The starting design was an antibody Fv modelled against a bacterial HEPN domain-containing protein, with both VH and VL resting on the target's helices.

Target sequence: MGKVVEIKEMSELPAEELKSILRQGSILRLPYLEGRLLQARELVKRFEEKYKTTLDNLKSQGLPEDVGYEMHEDFIEWEYWDDVLRETEKAVRAIKALLEKVEGTVGIH

Starting design: VH: EVQLVQSGAEVKKPGASVKVSCKASGYTFTDYYMYWVRQAPGQGLEWIGEIDPKNGETNFNEKFKSRATLTVDTSTSTAYLELSSLRSEDTAVYYCARVGSPDYWGQGTLVTVSS VL: DIQMTQSPSSLSASVGDRVTITCKASQNVYSLLAWFQQKPGKAPKGLIRSASTLLSGVPSRFSGSGSGTDFTLTISSLQPEDFATYYCQQYFPMPLTFGQGTKVEIK

Here is the predicted structure of the unmutated complex.
């Protein structure tokens, strides 16, 4: 869970100014994070195609007992990018939800 | 065994360029990002940028973007950092690195920029 | 850019002491936080990734905790070979950024 910080000065702004500030911040930040997301997805996908499985499936079954050096090292790189992917997805989801609230309940995509 | 072996120390004058090489062995070079990090004498670590050897795509710390070039030669499994318009502040040990457990680092390349 | 602020900048401790180093991110980095050890004249060595996951070969006296903006590296019983400088690094958004380092000196 991220921290929630309340700033009293925000309630002193006209509602449309506050919405504009939050919208502009979200719009600037989102493409940057989506770029990071695409990067991580690409690396995860490369390993999924190489091994014909998913990281979750591989973790649940365990690595083969005689896994070679290459697969062990690939697993470490795969986990690295999976971490980046999962955390970046959380961030993108949170910003999109914020943007929806700023634009109202319907019509934000 | 994974190894990253870097080129030797360099002495340069302000305004010149330097090109540091990092030869990788012991793994599939194109499957892993290569990172570049530097450390000025007595100072901390600073990320310069990264390159995907499969397609040559790069990301940079904006501080270096106008002067740094990252390239790879997949036929020799070698990554390169070129830094241009050198200043005395660029005096540092330059490292290439790859994610792992343990992680893998080159031995470092000292670049000295002096008038 | 996300600033990573470590404290303290240096400390002296005796063998056997519990050492705690903190790292504060200027923005949420979730759990994408790594810790590195660097001895004089050597390349850095990774200790911890994903805030709390020990890398292969790292002694169990090292541990990491935290999420979001506040992170801690703990050495439960300092050993003579732990004399080094320690860095945190966030790897959530680019540019990847390091803390300024914490130098641990053994008495």
């Amino acid at each position: 869970m991220g921290k929630v910080v309340e700033i009293k000065e925000m309630s002193e702004l006209p509602a449309e100014e506050l919405k504009s500030i939050l919208r502009q911040g979200s719009i600037l930040r989102l493409p940057y994070l989506e770029g990071r997301l695409l990067q991580a997805r690409e690396l995860v996908k490369r390993f999924e195609e190489k091994y014909k499985t998913t990281l979750d499936n591989l973790k649940s079954q365990g690595l083969p007992e005689d896994v070679g050096y290459e697969m062990h090292e690939d697993f470490i790189e795969w986990e690295y990018w999976d971490d980046v992917l999962r955390e970046t997805e959380k961030a993108v989801r949170a910003i999109k939800a914020l943007l929806e609230k700023v634009e109202g309940t319907v019509g934000i995509h | 065994e994974v190894q990253l072996v870097q080129s030797g120390a360099e002495v340069k004058k302000p305004g010149a360029s330097v090109k540091v090489s990092c030869k990788a062995s012991g793994y599939t070079f194109t499957d892993y990002y290569m990172y570049w990090v530097r450390q000025a004498p007595g100072q901390g670590l600073e990320w310069i940028g990264e390159i995907d050897p499969k397609n040559g795509e790069t990301n940079f710390n904006e501080k270096f973007k106008s002067r740094a070039t990252l390239t790879v030669d997949t036929s020799t499994s070698t990554a390169y950092l070129e830094l241009s318009s050198l200043r005395s502040e660029d005096t540092a040990v330059y490292y290439c690195a790859r994610v792992g457990s343990p992680d893998y680092w080159g031995q470092g390349t000292l670049v000295t920029v002096s008038s | 850019d996300i600033q990573m602020t470590q404290s303290p900048s240096s400390l002296s401790a005796s063998v056997g002491d519990r050492v705690t180093i903190t790292c504060k991110a200027s923005q949420n980095v979730y759990s994408l936080l790594a810790w590195f050890q660097q001895k004089p004249g050597k390349a850095p060595k990774g200790l911890i990734r994903s805030a709390s996951t020990l890398l292969s070969g790292v002694p169990s006296r090292f541990s990491g905790s935290g999420s979001g903006t506040d992170f801690t590296l703990t050495i439960s019983s300092l050993q003579p070979e732990d004399f080094a400088t320690y860095y945190c690094q966030q790897y959530f958004p680019m540019p990847l950024t390091f803390g300024q380092g914490t130098k641990v000196e053994i008495k």

Residues are numbered sequentially along each chain, rather than by an antibody scheme. VH covered the target from Gln39 to Lys50 and along an acid-rich stretch from Glu70 to Trp81. VL continued from the target's Tyr80 to Ala91 and also reached Arg29, Leu33 and Arg36.

All structures and binding effects described here were computed, and none was measured. Each design was made from the best one so far, called the reference, and compared with it.

## Design 1: VL position 49

The first edit changed VL arginine 49 to tyrosine, replacing a framework residue that lay against the target's Tyr80. The calculation strongly disfavored it, and arginine stayed. No reliable pose emerged, but a rigid ring may have fitted poorly where a flexible, positive side chain had suited the acidic surroundings.

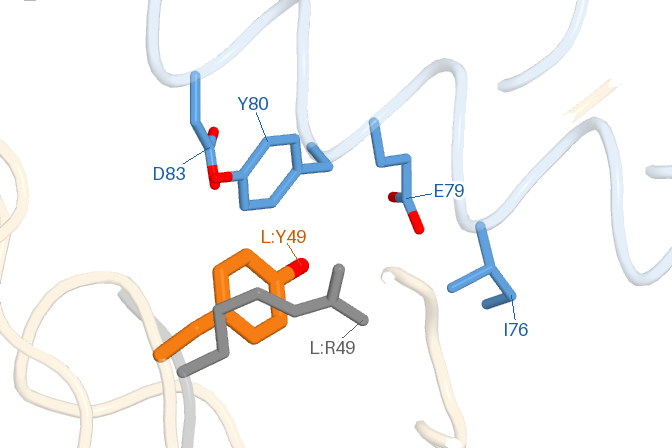
VL arginine 49 to tyrosine is overlaid on the earlier pose, with the old side chain gray, the new one orange, and target Ile76, Glu79, Tyr80 and Asp83 blue. In every panel, a dashed line is a polar contact in that particular model; some don't hold up in repeat predictions, and the text doesn't count them.

## Design 2: VH positions 33 and 35

This design changed VH tyrosine 33 to phenylalanine and VH tyrosine 35 to phenylalanine. Tyr33 had hydrogen-bonded to the target's Gln39 and nestled against Leu43 and Trp81, while Tyr35 had grazed the target's Tyr80 and Trp81.

The result was expected to be a much weaker binder and was dropped. It could not be placed with confidence. Only two hydroxyl groups had been removed, which suggested that at least one mattered, either at the interface or within the antibody.

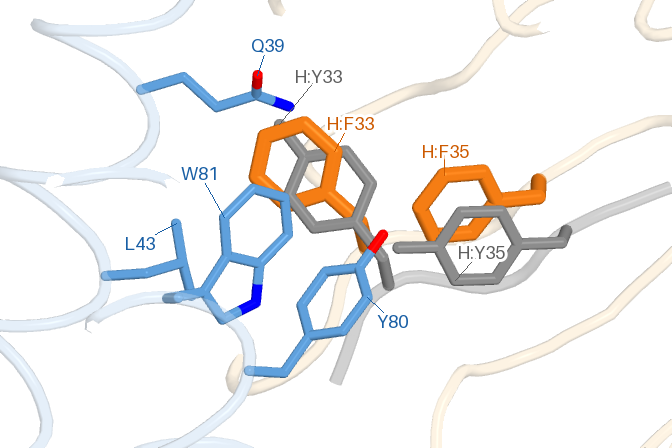
The edits of VH tyrosines 33 and 35 to phenylalanine appear with target Gln39, Leu43, Tyr80 and Trp81.

## Design 3: VH position 101

The edit of VH serine 101 to histidine enlarged a CDR-H3 residue that touched the target's Ile76. The calculation favored this design, and it became the reference.

His101 also leaned on Ile76, and its ring plausibly covered that hydrophobic side chain better. Elsewhere, VH Asp52 and Glu57 no longer sat close to the target's Glu42, which may have eased repulsion between negative charges.

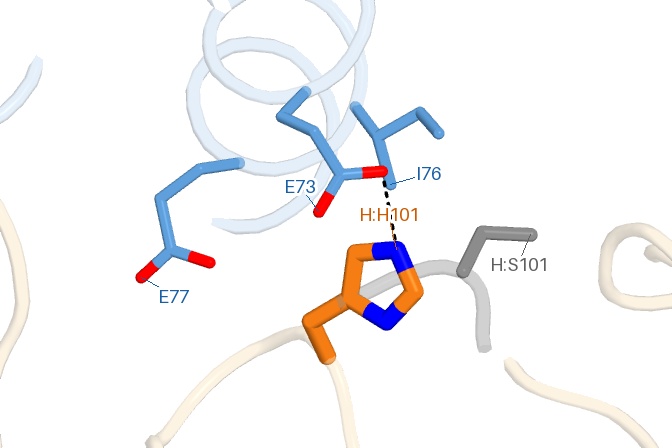
VH serine 101 to histidine is shown near target Glu73, Ile76 and Glu77, with the old binder overlaid on the new pose.

## Design 4: VL positions 32 and 92

Next came VL leucine 32 to serine and VL phenylalanine 92 to histidine. Leu32 had rested on the target's Asp83, Val84 and Glu87. Phe92 had contacted the target's Leu33, Thr88 and Ala91, with a backbone hydrogen bond to Arg36.

The pair was heavily disfavored by the calculation and was discarded. There was no dependable pose to inspect. Both edits made hydrophobic side chains smaller and more polar, probably eroding the packing, though their effects could not be separated.

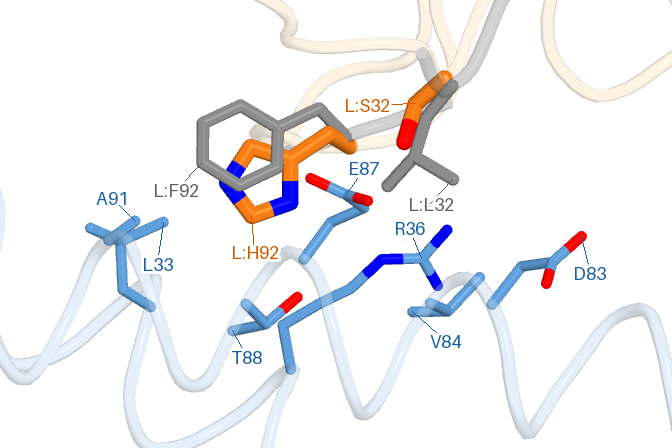
VL leucine 32 to serine and phenylalanine 92 to histidine are overlaid on the earlier pose beside target Leu33, Arg36, Asp83, Val84, Glu87, Thr88 and Ala91.

## Design 5: VL position 91

Changing VL tyrosine 91 to phenylalanine removed a single hydroxyl. The tyrosine had packed against the target's Tyr80 and Val84 and hydrogen-bonded through its backbone to Arg36. A far weaker binder was predicted, so tyrosine remained. Phenylalanine kept all of these contacts, which left the large loss unexplained.

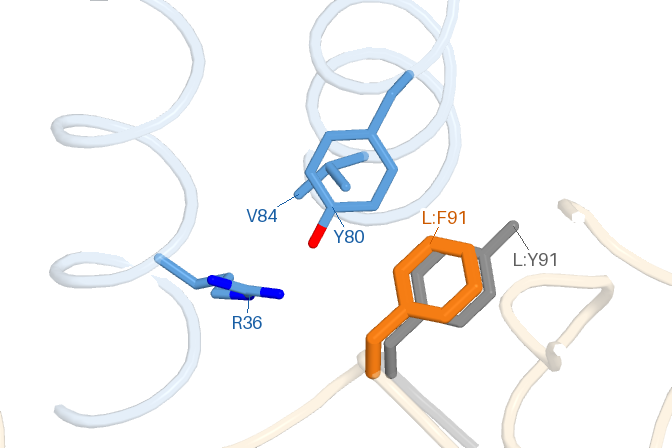
VL tyrosine 91 to phenylalanine is shown with target Arg36, Tyr80 and Val84.

## Design 6: VL position 31

This edit took VL serine 31 to asparagine. The serine had hydrogen-bonded to the target's Glu87 at the start, but only brushed it in the current reference. The calculation had no clear preference, and serine was retained. Asparagine made similarly marginal contact, apparently offering nothing new.

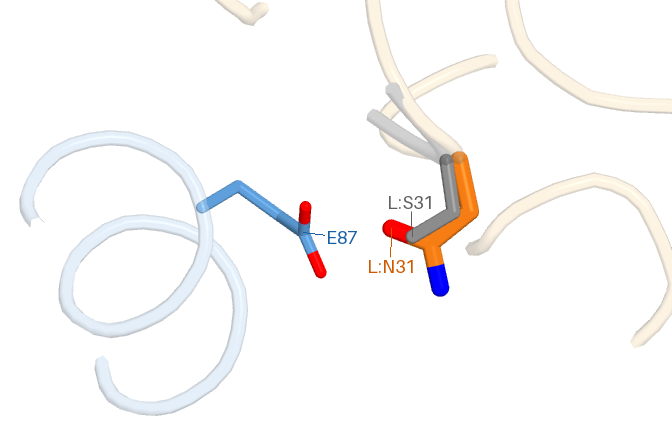
VL serine 31 to asparagine appears beside target Glu87.

## Design 7: VH position 101

Here the edit was VH histidine 101 to lysine, replacing the ring that lay on the target's Ile76. The design was expected to be a weaker binder, and histidine stayed.

Lysine still touched Ile76 and even added a salt bridge to the target's Glu73. That bridge may not have repaid the cost of immobilizing a long side chain and stripping water from its charge. A compact ring seemed to suit this spot better than either serine or lysine.

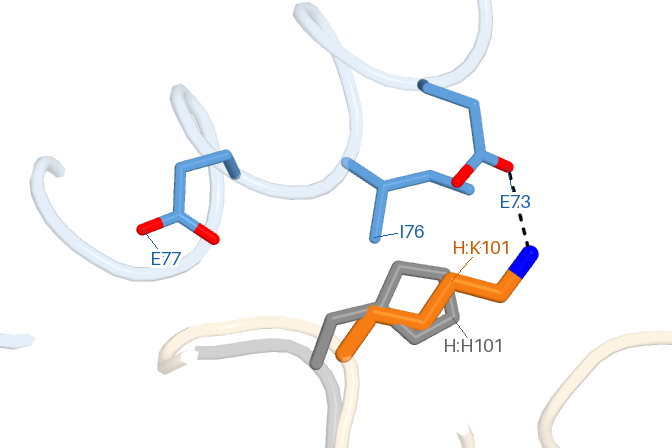
VH histidine 101 to lysine is shown with target Glu73, Ile76 and Glu77.

## Design 8: VH position 50 and VL position 31

This design combined VH glutamate 50 to leucine with VL serine 31 to tyrosine. The glutamate had hydrogen-bonded to the target's Gln39, and the serine had skimmed its Glu87.

Strongly disfavored by the calculation, the pair was set aside. The pose was uncertain. Leucine's side chain could not have kept the hydrogen bond, and tyrosine may have crowded a site that had accepted the smaller asparagine. Either edit, or both, could have been responsible.

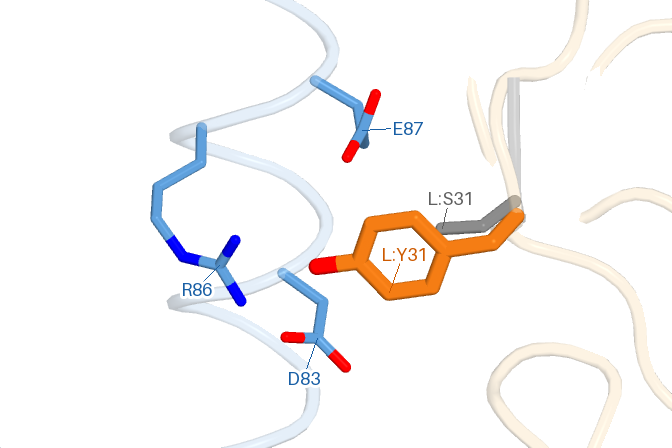
VL serine 31 to tyrosine is overlaid on the earlier pose near target Asp83, Arg86 and Glu87.

## Design 9: VL positions 93 and 94

Two neighbors in CDR-L3 changed together: VL proline 93 to isoleucine and VL methionine 94 to leucine. The proline had made no consistent target contact, and in the reference the methionine only grazed the target's Arg36 and Gln39.

The design was expected to be a stronger binder and became the reference, with VH His101 carried along. Ile93 packed against the target's Tyr32 and Leu33, Leu94 settled on its Arg36, and VL Phe92 gained contact with its Glu87. Broader hydrophobic contact was a likely reason, perhaps helped by freeing the backbone from proline's constraint. Neither edit was tested alone.

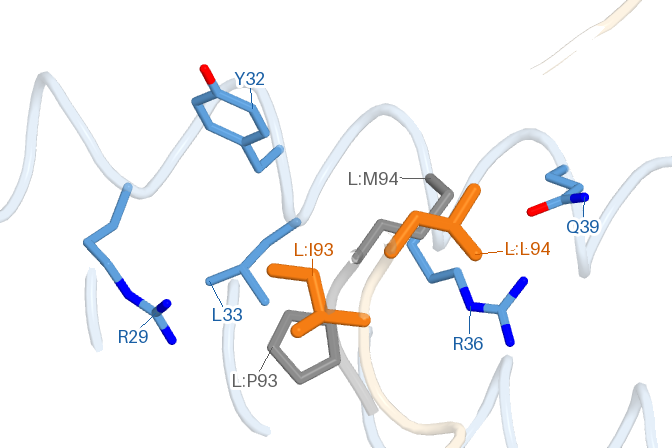
VL proline 93 to isoleucine and methionine 94 to leucine appear with target Arg29, Tyr32, Leu33, Arg36 and Gln39.

## Design 10: VH position 26

The edit of VH glycine 26 to glutamate added a charge where the binder just reached the target's Tyr69. Predicted binding was about the same, and the edit was not kept. The glutamate found no lasting partner on the target and probably faced solvent.

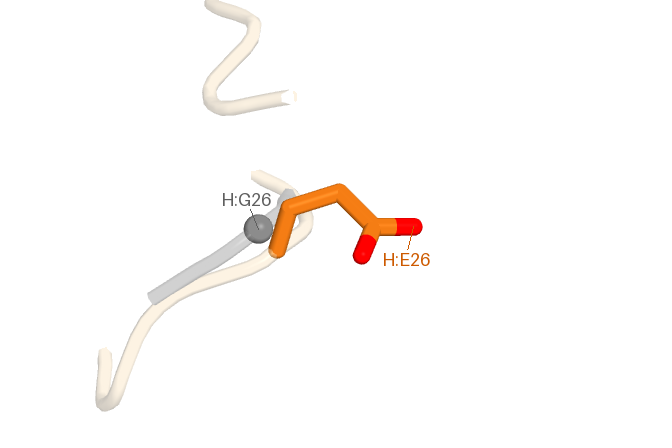
VH glycine 26 to glutamate is shown with no target residue near enough to draw.

## Design 11: VH position 104

This design changed VH tyrosine 104 to glutamine. The tyrosine had hydrogen-bonded to the target's Tyr69 and Glu73 and lain against the latter. The calculation neither favored nor disfavored the edit, so the reference stood.

Glutamine kept a hydrogen bond to Glu73. VH His101 gained packing against the target's Glu73 and Glu77, while VH Tyr32 lost its bond to the Glu73 backbone. These gains and losses may have roughly cancelled.

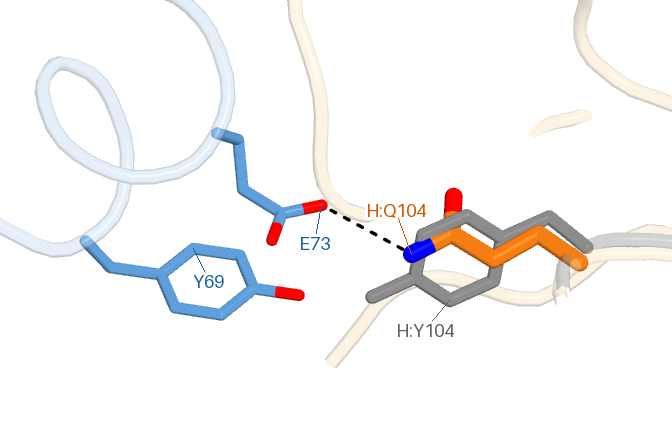
VH tyrosine 104 to glutamine appears beside target Tyr69 and Glu73.

## Design 12: VH position 52

Next was VH aspartate 52 to proline, at a residue that formed a salt bridge with the target's Arg46. The calculation disfavored it, and aspartate stayed. Proline made no persistent contact with the target. Losing the charge pair was the simplest explanation, although proline might also have distorted CDR-H2.

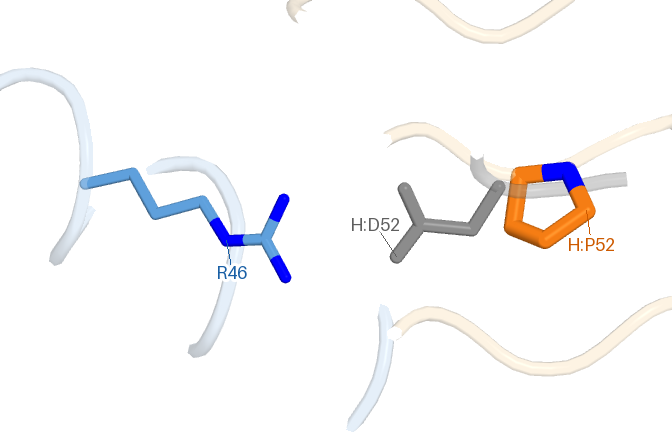
VH aspartate 52 to proline is shown with target Arg46.

## Design 13: VH position 54

Changing VH lysine 54 to tyrosine replaced a side chain that lay along the target's Arg46. An equally good binder, more or less, was predicted, and lysine was retained.

Tyrosine also rested on Arg46, while VH His101 shifted its contact from the target's Ile76 to Tyr80. Position 54 seemed to supply a surface that either a long chain or a ring could provide.

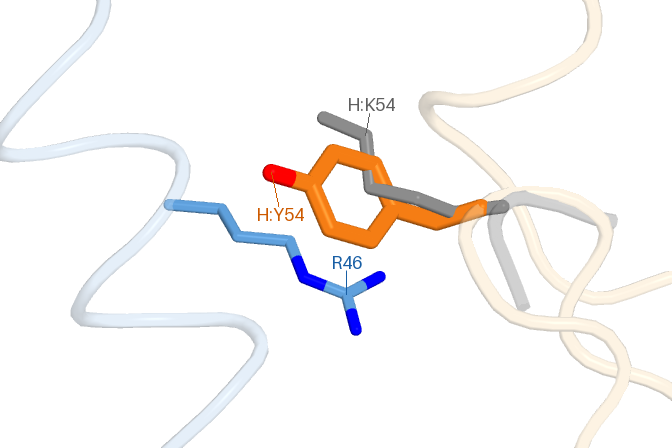
VH lysine 54 to tyrosine appears next to target Arg46.

## Design 14: VL position 27

This edit took VL glutamine 27 to tyrosine, at a residue that hydrogen-bonded to the target's Arg29. The calculation was essentially indifferent, leaving the reference in place. Tyrosine packed against Arg29, apparently trading the hydrogen bond for a contact of similar worth.

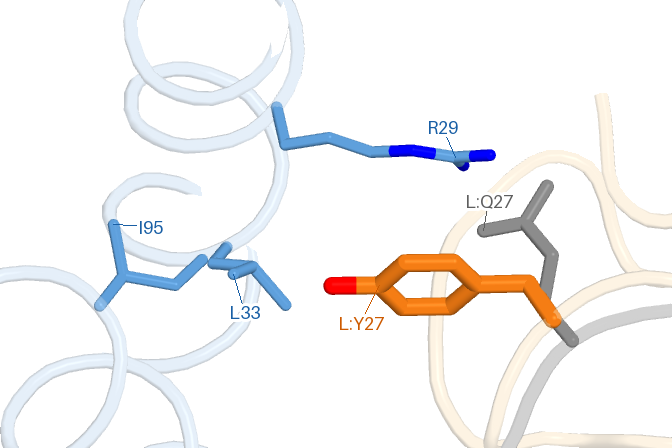
VL glutamine 27 to tyrosine is shown with target Arg29, Leu33 and Ile95.

## Design 15: VH positions 55 and 98

This design paired VH asparagine 55 to leucine with VH arginine 98 to isoleucine. The asparagine had brushed the target's Arg46, and the arginine had formed a salt bridge with its Glu73. Expected binding hardly moved, and neither edit was adopted.

Leu55 lay against the target's Glu42, while Ile98 only skimmed its Glu77. VH Thr30 gained a backbone hydrogen bond to target Arg46, VH Tyr32 met target Phe47, and VH His101 hydrogen-bonded to target Glu73. Together these may have offset the lost bridge.

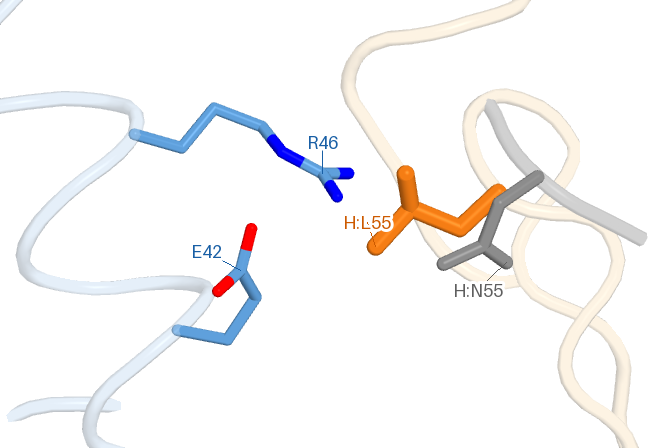
VH asparagine 55 to leucine appears with target Glu42 and Arg46.

## Design 16: VL positions 27 and 94

The edits here were VL glutamine 27 to isoleucine and VL leucine 94 to arginine. The glutamine had hydrogen-bonded to the target's Arg29, and the leucine had rested on its Arg36. The calculation put the design about level with the reference, which was kept.

Ile27 scarcely reached Arg29. Arg94 hydrogen-bonded to the target's Gln39 but brought its positive charge near Arg36. At the target's Glu87, VL Ser31 regained a hydrogen bond and VL Phe92 lost contact. These exchanges plausibly balanced out.

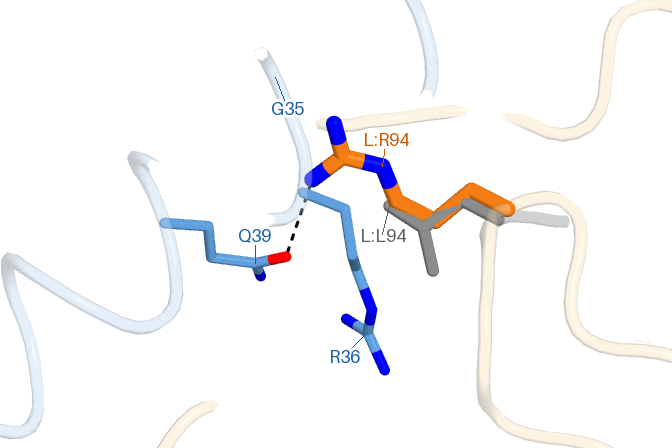
VL leucine 94 to arginine is shown with target Gly35, Arg36 and Gln39.

## What the target wanted

The best overall was design 9, which carried VH His101, VL Ile93 and VL Leu94. Its interface was modelled confidently, and it was expected to be a much stronger binder than the starting design.

Final design: VH: EVQLVQSGAEVKKPGASVKVSCKASGYTFTDYYMYWVRQAPGQGLEWIGEIDPKNGETNFNEKFKSRATLTVDTSTSTAYLELSSLRSEDTAVYYCARVGHPDYWGQGTLVTVSS VL: DIQMTQSPSSLSASVGDRVTITCKASQNVYSLLAWFQQKPGKAPKGLIRSASTLLSGVPSRFSGSGSGTDFTLTISSLQPEDFATYYCQQYFILPLTFGQGTKVEIK

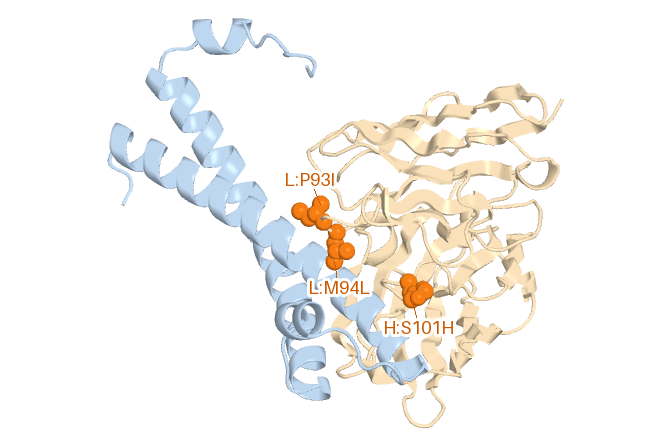
The whole final complex is shown with the target pale blue, the binder pale orange, and side chains that differ from the start as orange spheres.

The predictions favored hydrophobic coverage by VL. Leu32, Tyr91 and Phe92 lay along the target's stretch from Tyr80 to Ala91, and Ile93 and Leu94 together extended the patch over its Tyr32, Leu33 and Arg36. In VH, they favored histidine at position 101 against the target's Ile76, and Asp52 opposite its Arg46. They also supported keeping VL Arg49, which in the final model paired with the target's Glu79 and bonded to the Ile76 backbone. VH Tyr33, Tyr35 and Glu50, around the target's Gln39 and Trp81, looked worth preserving too, though that evidence came from paired edits.

There was room for variation, without predicted gain, at VH 26, 54 and 104, at VH 55 and 98 together, and at VL 27. The predictions argued against making VL 32 and 92 both small and polar, removing the hydroxyl of VL Tyr91, putting proline at VH 52, or trading the ring at VH 101 for lysine, even with a salt bridge on offer.